The target is a bacterial ribosomal protein eL8/eL30/eS12/Gadd45 domain-containing protein.

Target sequence: MSREQLRLLGLARRAGAVVVGTEAVRRSLRRGELGVVVLAGDCSRRVEEKVGRLARYRGVPTIVGPEAAELGRILGKGPVGSAGVKRGELARGILQSRSLDFSSTSVEER

Starting antibody Fv, with each chain numbered sequentially: VH: EVQLVQSGAEVKKPGSSVKVSCKASGYTFYSNKMHWVRQAPGQGLEWIGEINASSGNTKYNQKFKDRATLTVDKSTSTAYMELSSLRSEDTAVYYCARGGPPLLLYTIDVWGQGTLVTVSS VL: DIQMTQSPSSVSASVGDRVTITCKASQSVSSYLAWYQQKPGKSPKLLIYKASNLASGVPSRFSDSGSGTDFTLTISSLQPEDFATYFCQQSDDDPYTFGGGTKVEIK

Predicted starting complex, target first:
């Protein structure tokens, strides 16, 4: 995530638009409430599979953030493995950068 | 489209240091981790470490922890690997390689062309 | 460190042959296994990630089976462009480790 994306994440937290923690993010994904999911850069393989797979199934974009300790500091919490931003302007603002969630090819464009 | 272009080959003396650059293009640099991997002539591949381009945080293979330093410059979309106290056994091709996106965080997908570092007296 | 053992170390094969390459991990790596193709003088190219997922642009003649400790890369009908060295790599635990490679040669 860029510095601007992290600033918008902080604003989303203050606006009450952020869901924090793996279980809460998964619940909000099942309810269709999230516009973007943030995974910590050091999130466990289990967290990536449980959150990332569900986000993909629900058509919710997922991005890689800073490590869990820094992500937690931004969100006013202890270490955070995953977070979600509710659908709306702040989620759209975070997604405006060109972060691509592709399988692993280097030069194939469509 | 996605490219990792590395600095040119280097010849170094034992005890010196080398700094290899890796310029990224065709994607948002801070959205992915960058890995460094080396391959000695006729040998297998060896993971040196990774850097989170967003945070600057690093993780090293314990074998290299005291000699390797990974950095990034977000303004130029460039990753660097510095290896100090070079020995002849450090002669290898050094690769930068992009870590995968979400769902693939623990995958290496795009490799640079490699940088030959030769350490000889 | 997780040791990755590939076999065979080399295979001589003809175009059209079915080629299988095995990779064994010293402990379970779950599905965190990738396969790479490397041609002489070139960097590795990702073929398969997370054990069974074909990377974009990779021909369907490449496949993987297995999980945990035992994995097999299969080339169902070898083509001239497939003569290369193949590596497995685990990313379940640090440091990431690679198999020793399997060289697929013509004839």
């Amino acid at each position: 995530m860029s510095r601007e994306q992290l600033r918008l994440l902080g604003l989303a937290r203050r606006a009450g638009a952020v869901v924090v923690g793996t279980e809460a993010v998964r619940r909000s994904l099942r309810r269709g409430e999230l516009g973007v999911v943030v995974l910590a850069g050091d999130c466990s393989r289990r967290v990536e599979e449980k959150v990332g797979r569900l986000a993909r199934y629900r058509g919710v974009p997922t991005i890689v953030g800073p490590e869990a300790a820094e992500l937690g500091r931004i969100l006013g919490k202890g270490p955070v493995g995953s977070a979600g931003v509710k659908r709306g302007e702040l989620a759209r603002g975070i997604l405006q950068s060109r972060s691509l969630d592709f399988s692993s090819t280097s030069v194939e464009e469509r | 489209e996605v490219q990792l272009v590395q600095s040119g080959a280097e010849v170094k003396k034992p005890g010196s240091s080398v700094k290899v650059s890796c310029k990224a293009s065709g994607y948002t640099f801070y959205s992915n981790k960058m890995h460094w991997v080396r391959q000695a002539p006729g040998q297998g591949l060896e993971w040196i470490g990774e850097i989170n381009a967003s945070s600057g945080n690093t993780k090293y293979n314990q074998k290299f922890k005291d000699r390797a330093t990974l950095t990034v410059d977000k303004s130029t979309s460039t990753a660097y690997m510095e290896l100090s106290s070079l020995r002849s056994e450090d002669t290898a091709v050094y690769y930068c390689a992009r870590g995968g996106p979400p769902l693939l965080l623990y995958t290496i997908d795009v490799w640079g062309q490699g940088t030959l570092v030769t350490v000889s007296s | 460190d997780i040791q990755m053992t590939q076999s065979p170390s080399s295979v001589s094969a003809s175009v059209g042959d079915r080629v299988t390459i095995t990779c064994k991990a010293s402990q379970s790596v779950s599905s965190y296994l990738a396969w790479y193709q490397q041609k002489p003088g070139k960097s590795p190219k990702l073929l398969i990630y997370k054990a069974s997922n074909l990377a974009s642009g990779v021909p369907s003649r490449f496949s993987d089976s297995g999980s945990g400790t035992d994995f097999t890369l299969t080339i169902s009908s070898l083509q001239p462009e497939d003569f290369a060295t193949y590596f497995c790599q685990q990313s379940d635990d640090d440091p990431y480790t690679f198999g020793g490679g399997t060289k697929v040669e013509i004839k």

All structures and binding effects are computed predictions rather than measurements.

If we change D to Y at light position 93, we see looser predicted binding. In the parent sequence, this CDR-L3 aspartate only grazes target R45. The mutant cannot be placed reliably on the target, and so slight a contact does not explain the loss.

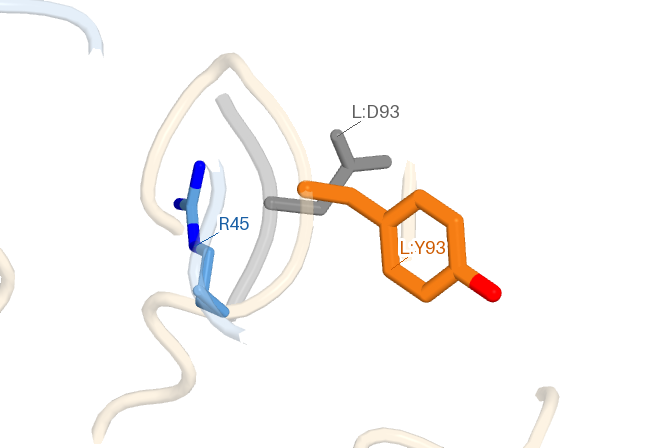
D to Y at light position 93 beside target R45, with the old side chain gray, the new one orange and the target blue. Throughout, dashed lines are the polar contacts of just the one model drawn; the text follows the consensus of the predictions, so the two can differ.

The mutant with D to Y at light position 92, modelled with the target, is seemingly a weaker binder. Light D92 hydrogen bonds to target R45 through its backbone, as tyrosine also could. The new arrangement is uncertain, but the loop may prefer a small or acidic residue near this arginine.

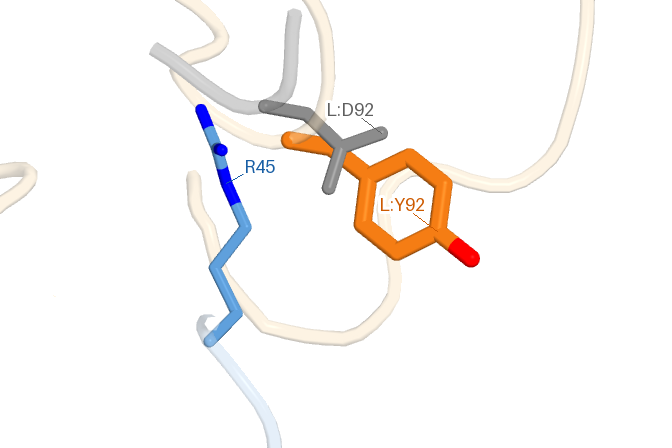
D to Y at light position 92, with target R45.

With Y to H at light position 49, predicted affinity roughly matches that of the parent sequence, which is retained. Neither residue makes a steady target contact from this framework position. Heavy L103 gains packing against target R53, without evident benefit.

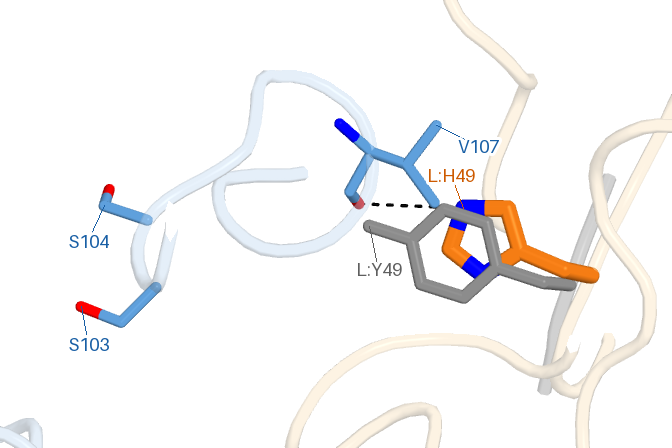
Y to H at light position 49, with target S103, S104 and V107.

A binder carrying Y to Q at heavy position 30 and L to Q at heavy position 103 is predicted to bind far more weakly than the parent sequence. Heavy Y30 originally rests against target M1 and S2, and heavy L103 against target G52 and R56. Polar glutamines may replace this packing poorly, but no dependable structure emerges and the two effects cannot be separated.

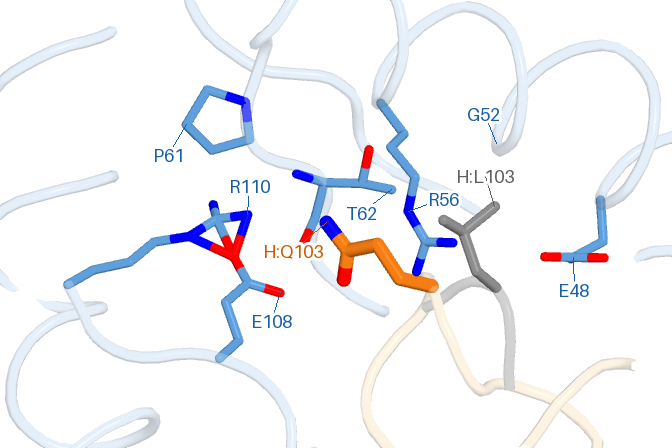
L to Q at heavy position 103, with target residues including G52 and R56.

Changing L to E at heavy position 103 is predicted to impair binding. Although target R56 offers a positive charge nearby, the mutant settles into no clear binding mode. The site may favor leucine's nonpolar contact with target G52 and R56 over a possible salt bridge.

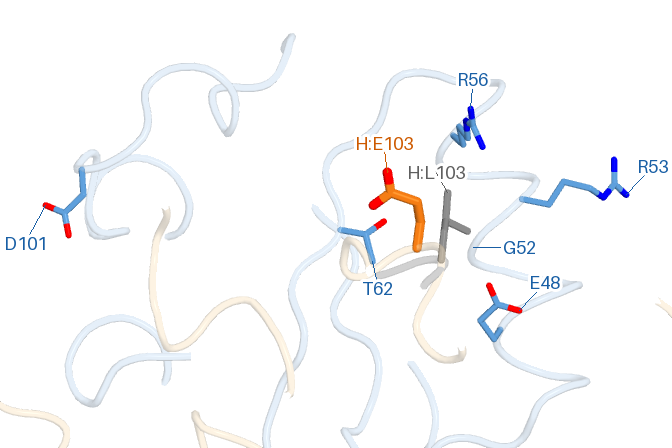
L to E at heavy position 103, with target residues including G52, R53 and R56.

If we change Y to E at light position 32, we can expect looser binding. The CDR-L1 tyrosine lies against target R45 and hydrogen bonds to target E49. Glutamate's contacts are unresolved, but it plausibly suffers from lacking the ring and bringing negative charge toward target E48 and E49.

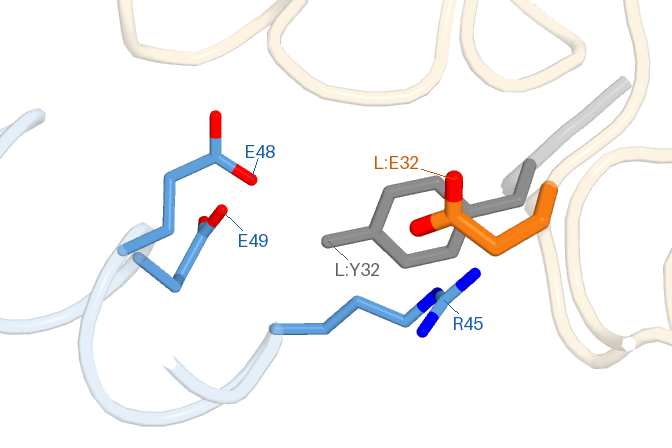
Y to E at light position 32, with target R45, E48 and E49.

The mutant with T to L at heavy position 107 is modelled as a weaker binder. This threonine has no persistent target contact and the mutant's placement is uncertain, so contacts offer no explanation. An effect on the shape of CDR-H3 is possible.

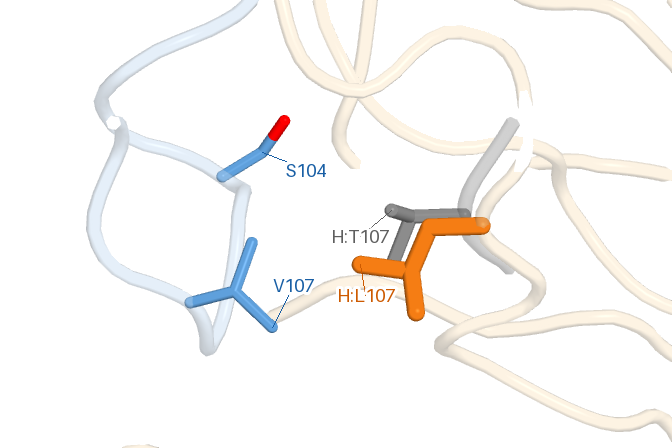
T to L at heavy position 107, with target S104 and V107.

With Y to T at heavy position 30 and L to P at heavy position 105, predicted affinity falls far below that of the parent sequence. Heavy L105 packs against target E48 and V64, and its backbone hydrogen bonds to that glutamate. Proline lacks an amide hydrogen and constrains the backbone, so it could disrupt both roles. No reliable complex confirms this, and lost packing of heavy Y30 against target M1 and S2 may contribute.

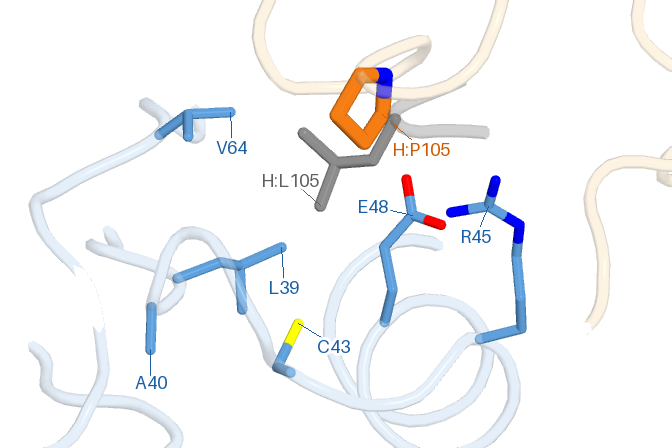
L to P at heavy position 105, with target residues including C43, E48 and V64.

A binder carrying S to T at heavy position 55 and P to L at heavy position 102 greatly underperforms the parent sequence in predicted binding. Heavy S55 touches target P66 and hydrogen bonds to target E67, while heavy P102 lies along the target strand from T62 to V64. Both replacements are bulkier and may crowd these sites, although their geometry is undetermined and neither can be blamed alone.

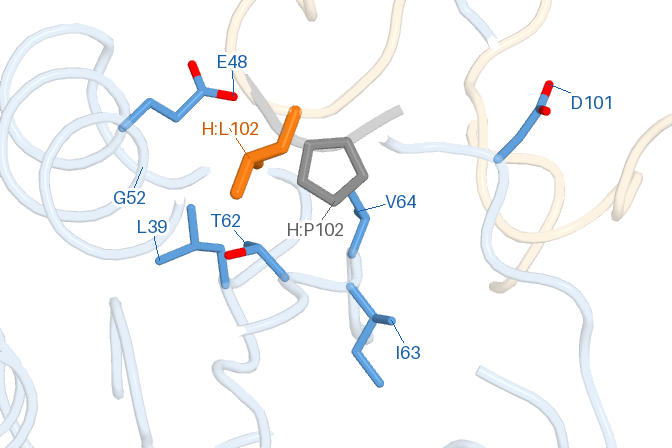
P to L at heavy position 102, with target residues including T62, I63 and V64.

Changing S to V at heavy position 55 together with S to G at light position 56 appears to impair modelled binding severely. Valine has no hydroxyl to continue the hydrogen bond from heavy S55 to target E67, whereas light S56 merely brushes target T105. The heavy change thus offers the readier explanation, but it is not isolated, and the mutant has no trustworthy orientation.

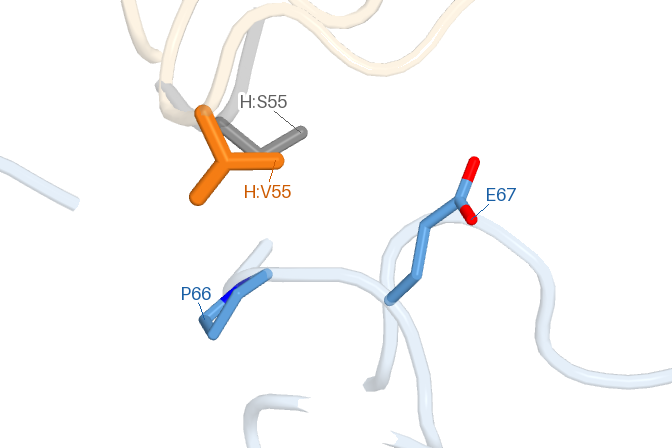
S to V at heavy position 55, with target P66 and E67.

If we change L to F at heavy position 104, predicted binding holds about steady. The backbone hydrogen bond to target E48 persists, and the ring adds contact with target V107. The position seems to tolerate a larger hydrophobic residue without rewarding it, and the starting design remains the parent sequence.

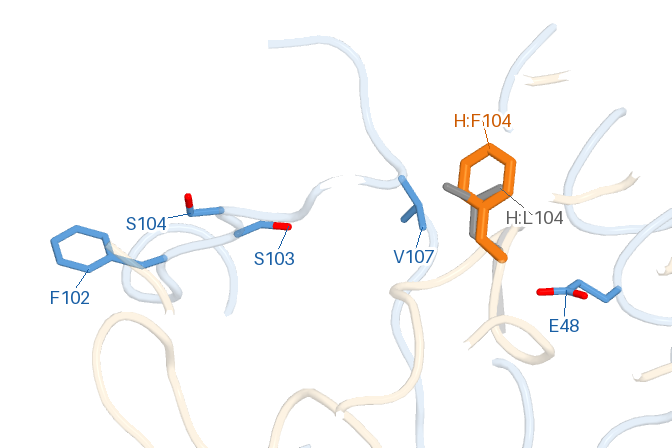
L to F at heavy position 104, with target residues including E48 and V107.

The mutant with Y to W at both heavy position 106 and light position 32 is, as modelled, a far weaker binder. Both tyrosines pack against target R45; heavy Y106 also hydrogen bonds to the backbone of target C43, and light Y32 to target E49. The tryptophans remove both hydroxyls and add bulk around one arginine. Without a credible structure, the loss could reflect either change or their combination.

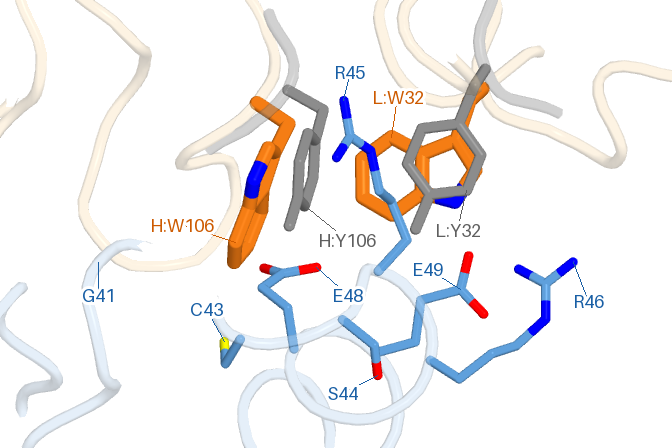
Y to W at heavy position 106 and light position 32, with target residues including C43, R45 and E49.

With Y to D at heavy position 30 and P to G at heavy position 102, predicted affinity increases, and this mutant becomes the parent sequence. Heavy D30 keeps the packing against target M1 and S2 and adds a backbone-to-backbone hydrogen bond with M1. Heavy G102 exchanges proline's packing along target T62 to V64 for a backbone hydrogen bond to T62.

Elsewhere, heavy S31 pairs its backbone with that of target V64, heavy S54 meets target G65, and heavy L103 meets target R53. Heavy N52 loses its packing against target E67, and heavy L104 its bond to target E48. The smaller residues may let the loops settle against the target's backbone, though the credit belongs to the pair.

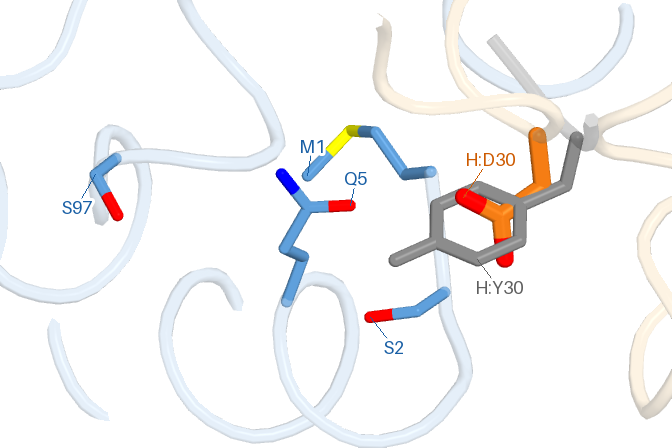
Y to D at heavy position 30, with target M1, S2, Q5 and S97.

A binder carrying Y to W at light position 32 outperforms this new parent sequence in predicted binding and replaces it. In that parent, the tyrosine packs against target R45 and hydrogen bonds to its backbone and to target E48. Tryptophan instead spreads across target R45, E48 and E49, suggesting that a broad ring suits this helical surface.

Heavy K74 gains a hydrogen bond to the backbone of target M1, while heavy G102 loses its bond to target T62. Light K50 gains packing against target E49 and loses a salt bridge to target E48. The earlier double tryptophan result may therefore reflect heavy W106 or the different surrounding sequence.

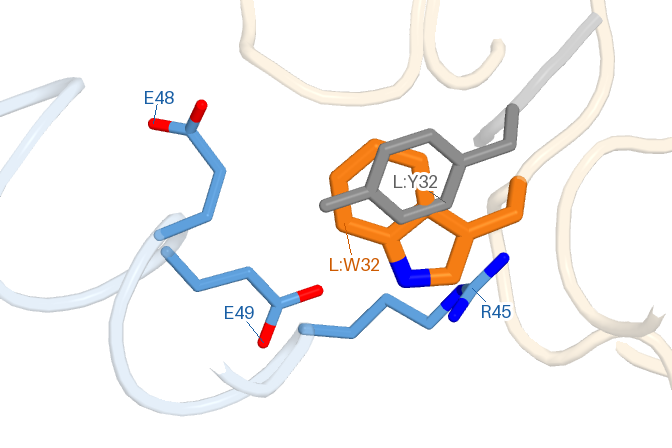
Y to W at light position 32, with target R45, E48 and E49.

Changing S to D at light position 91 is predicted to impair binding greatly, so the parent sequence stands. Aspartate keeps the backbone hydrogen bond to target R45 and adds a salt bridge to it. However, the binder shifts, and light W32 loses contact with target E49. The new charge pair may come at the expense of the wider fit.

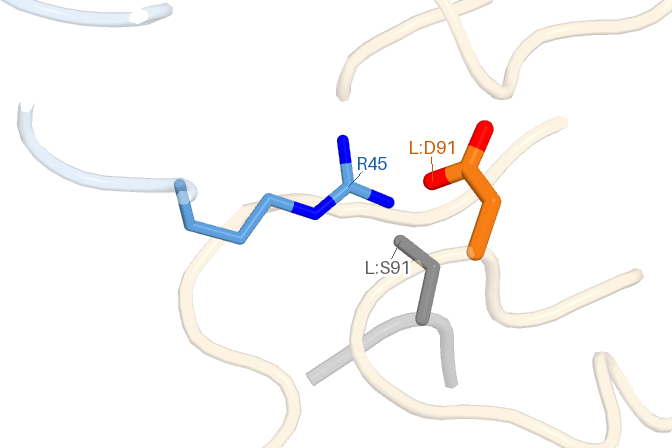
S to D at light position 91, with target R45.

The best design overall combines Y to D at heavy position 30, P to G at heavy position 102 and Y to W at light position 32. It is predicted to bind far better than the starting design, with moderate confidence in its interface.

Its sequence is: VH: EVQLVQSGAEVKKPGSSVKVSCKASGYTFDSNKMHWVRQAPGQGLEWIGEINASSGNTKYNQKFKDRATLTVDKSTSTAYMELSSLRSEDTAVYYCARGGPGLLLYTIDVWGQGTLVTVSS VL: DIQMTQSPSSVSASVGDRVTITCKASQSVSSWLAWYQQKPGKSPKLLIYKASNLASGVPSRFSDSGSGTDFTLTISSLQPEDFATYFCQQSDDDPYTFGGGTKVEIK

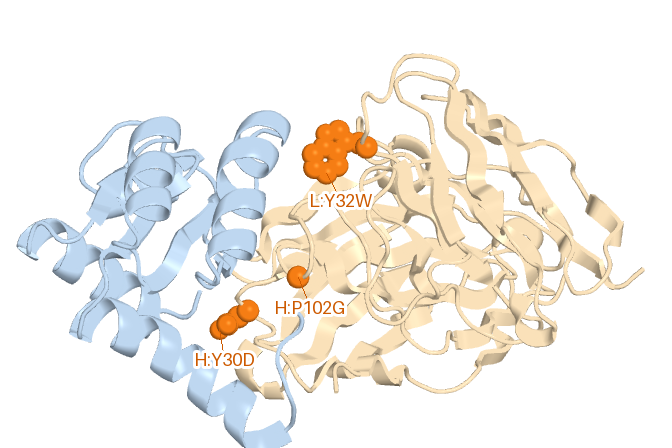
The whole final complex, with the target pale blue, the binder pale orange and the side chains that differ from the start as orange spheres.

The predictions favor a binder that covers target R45, E48 and E49 with aromatic and nonpolar side chains: tryptophan at light position 32, leucine at heavy position 105 and tyrosine at heavy position 106. Light S91 and D92 hold target R45 through their backbones, and light K50 supplies a positive partner for target E49.

At target M1 and along T62 to E67, they favor compact residues and hydrogen bonds, many to the target's backbone. Heavy D30, S31, N52 and S54 provide these bonds, with aspartate at heavy position 30 favored together with glycine at heavy position 102. Heavy position 55 seems best left as serine, its hydroxyl available to target E67.

The predictions disfavor acidic replacements at light positions 32 and 91 or heavy position 103, even with a target arginine nearby, as well as tyrosine at light positions 92 and 93 and leucine at heavy position 107. On the less certain evidence of paired changes, they also argue against proline at heavy position 105 and added bulk at heavy positions 55, 102 and 106.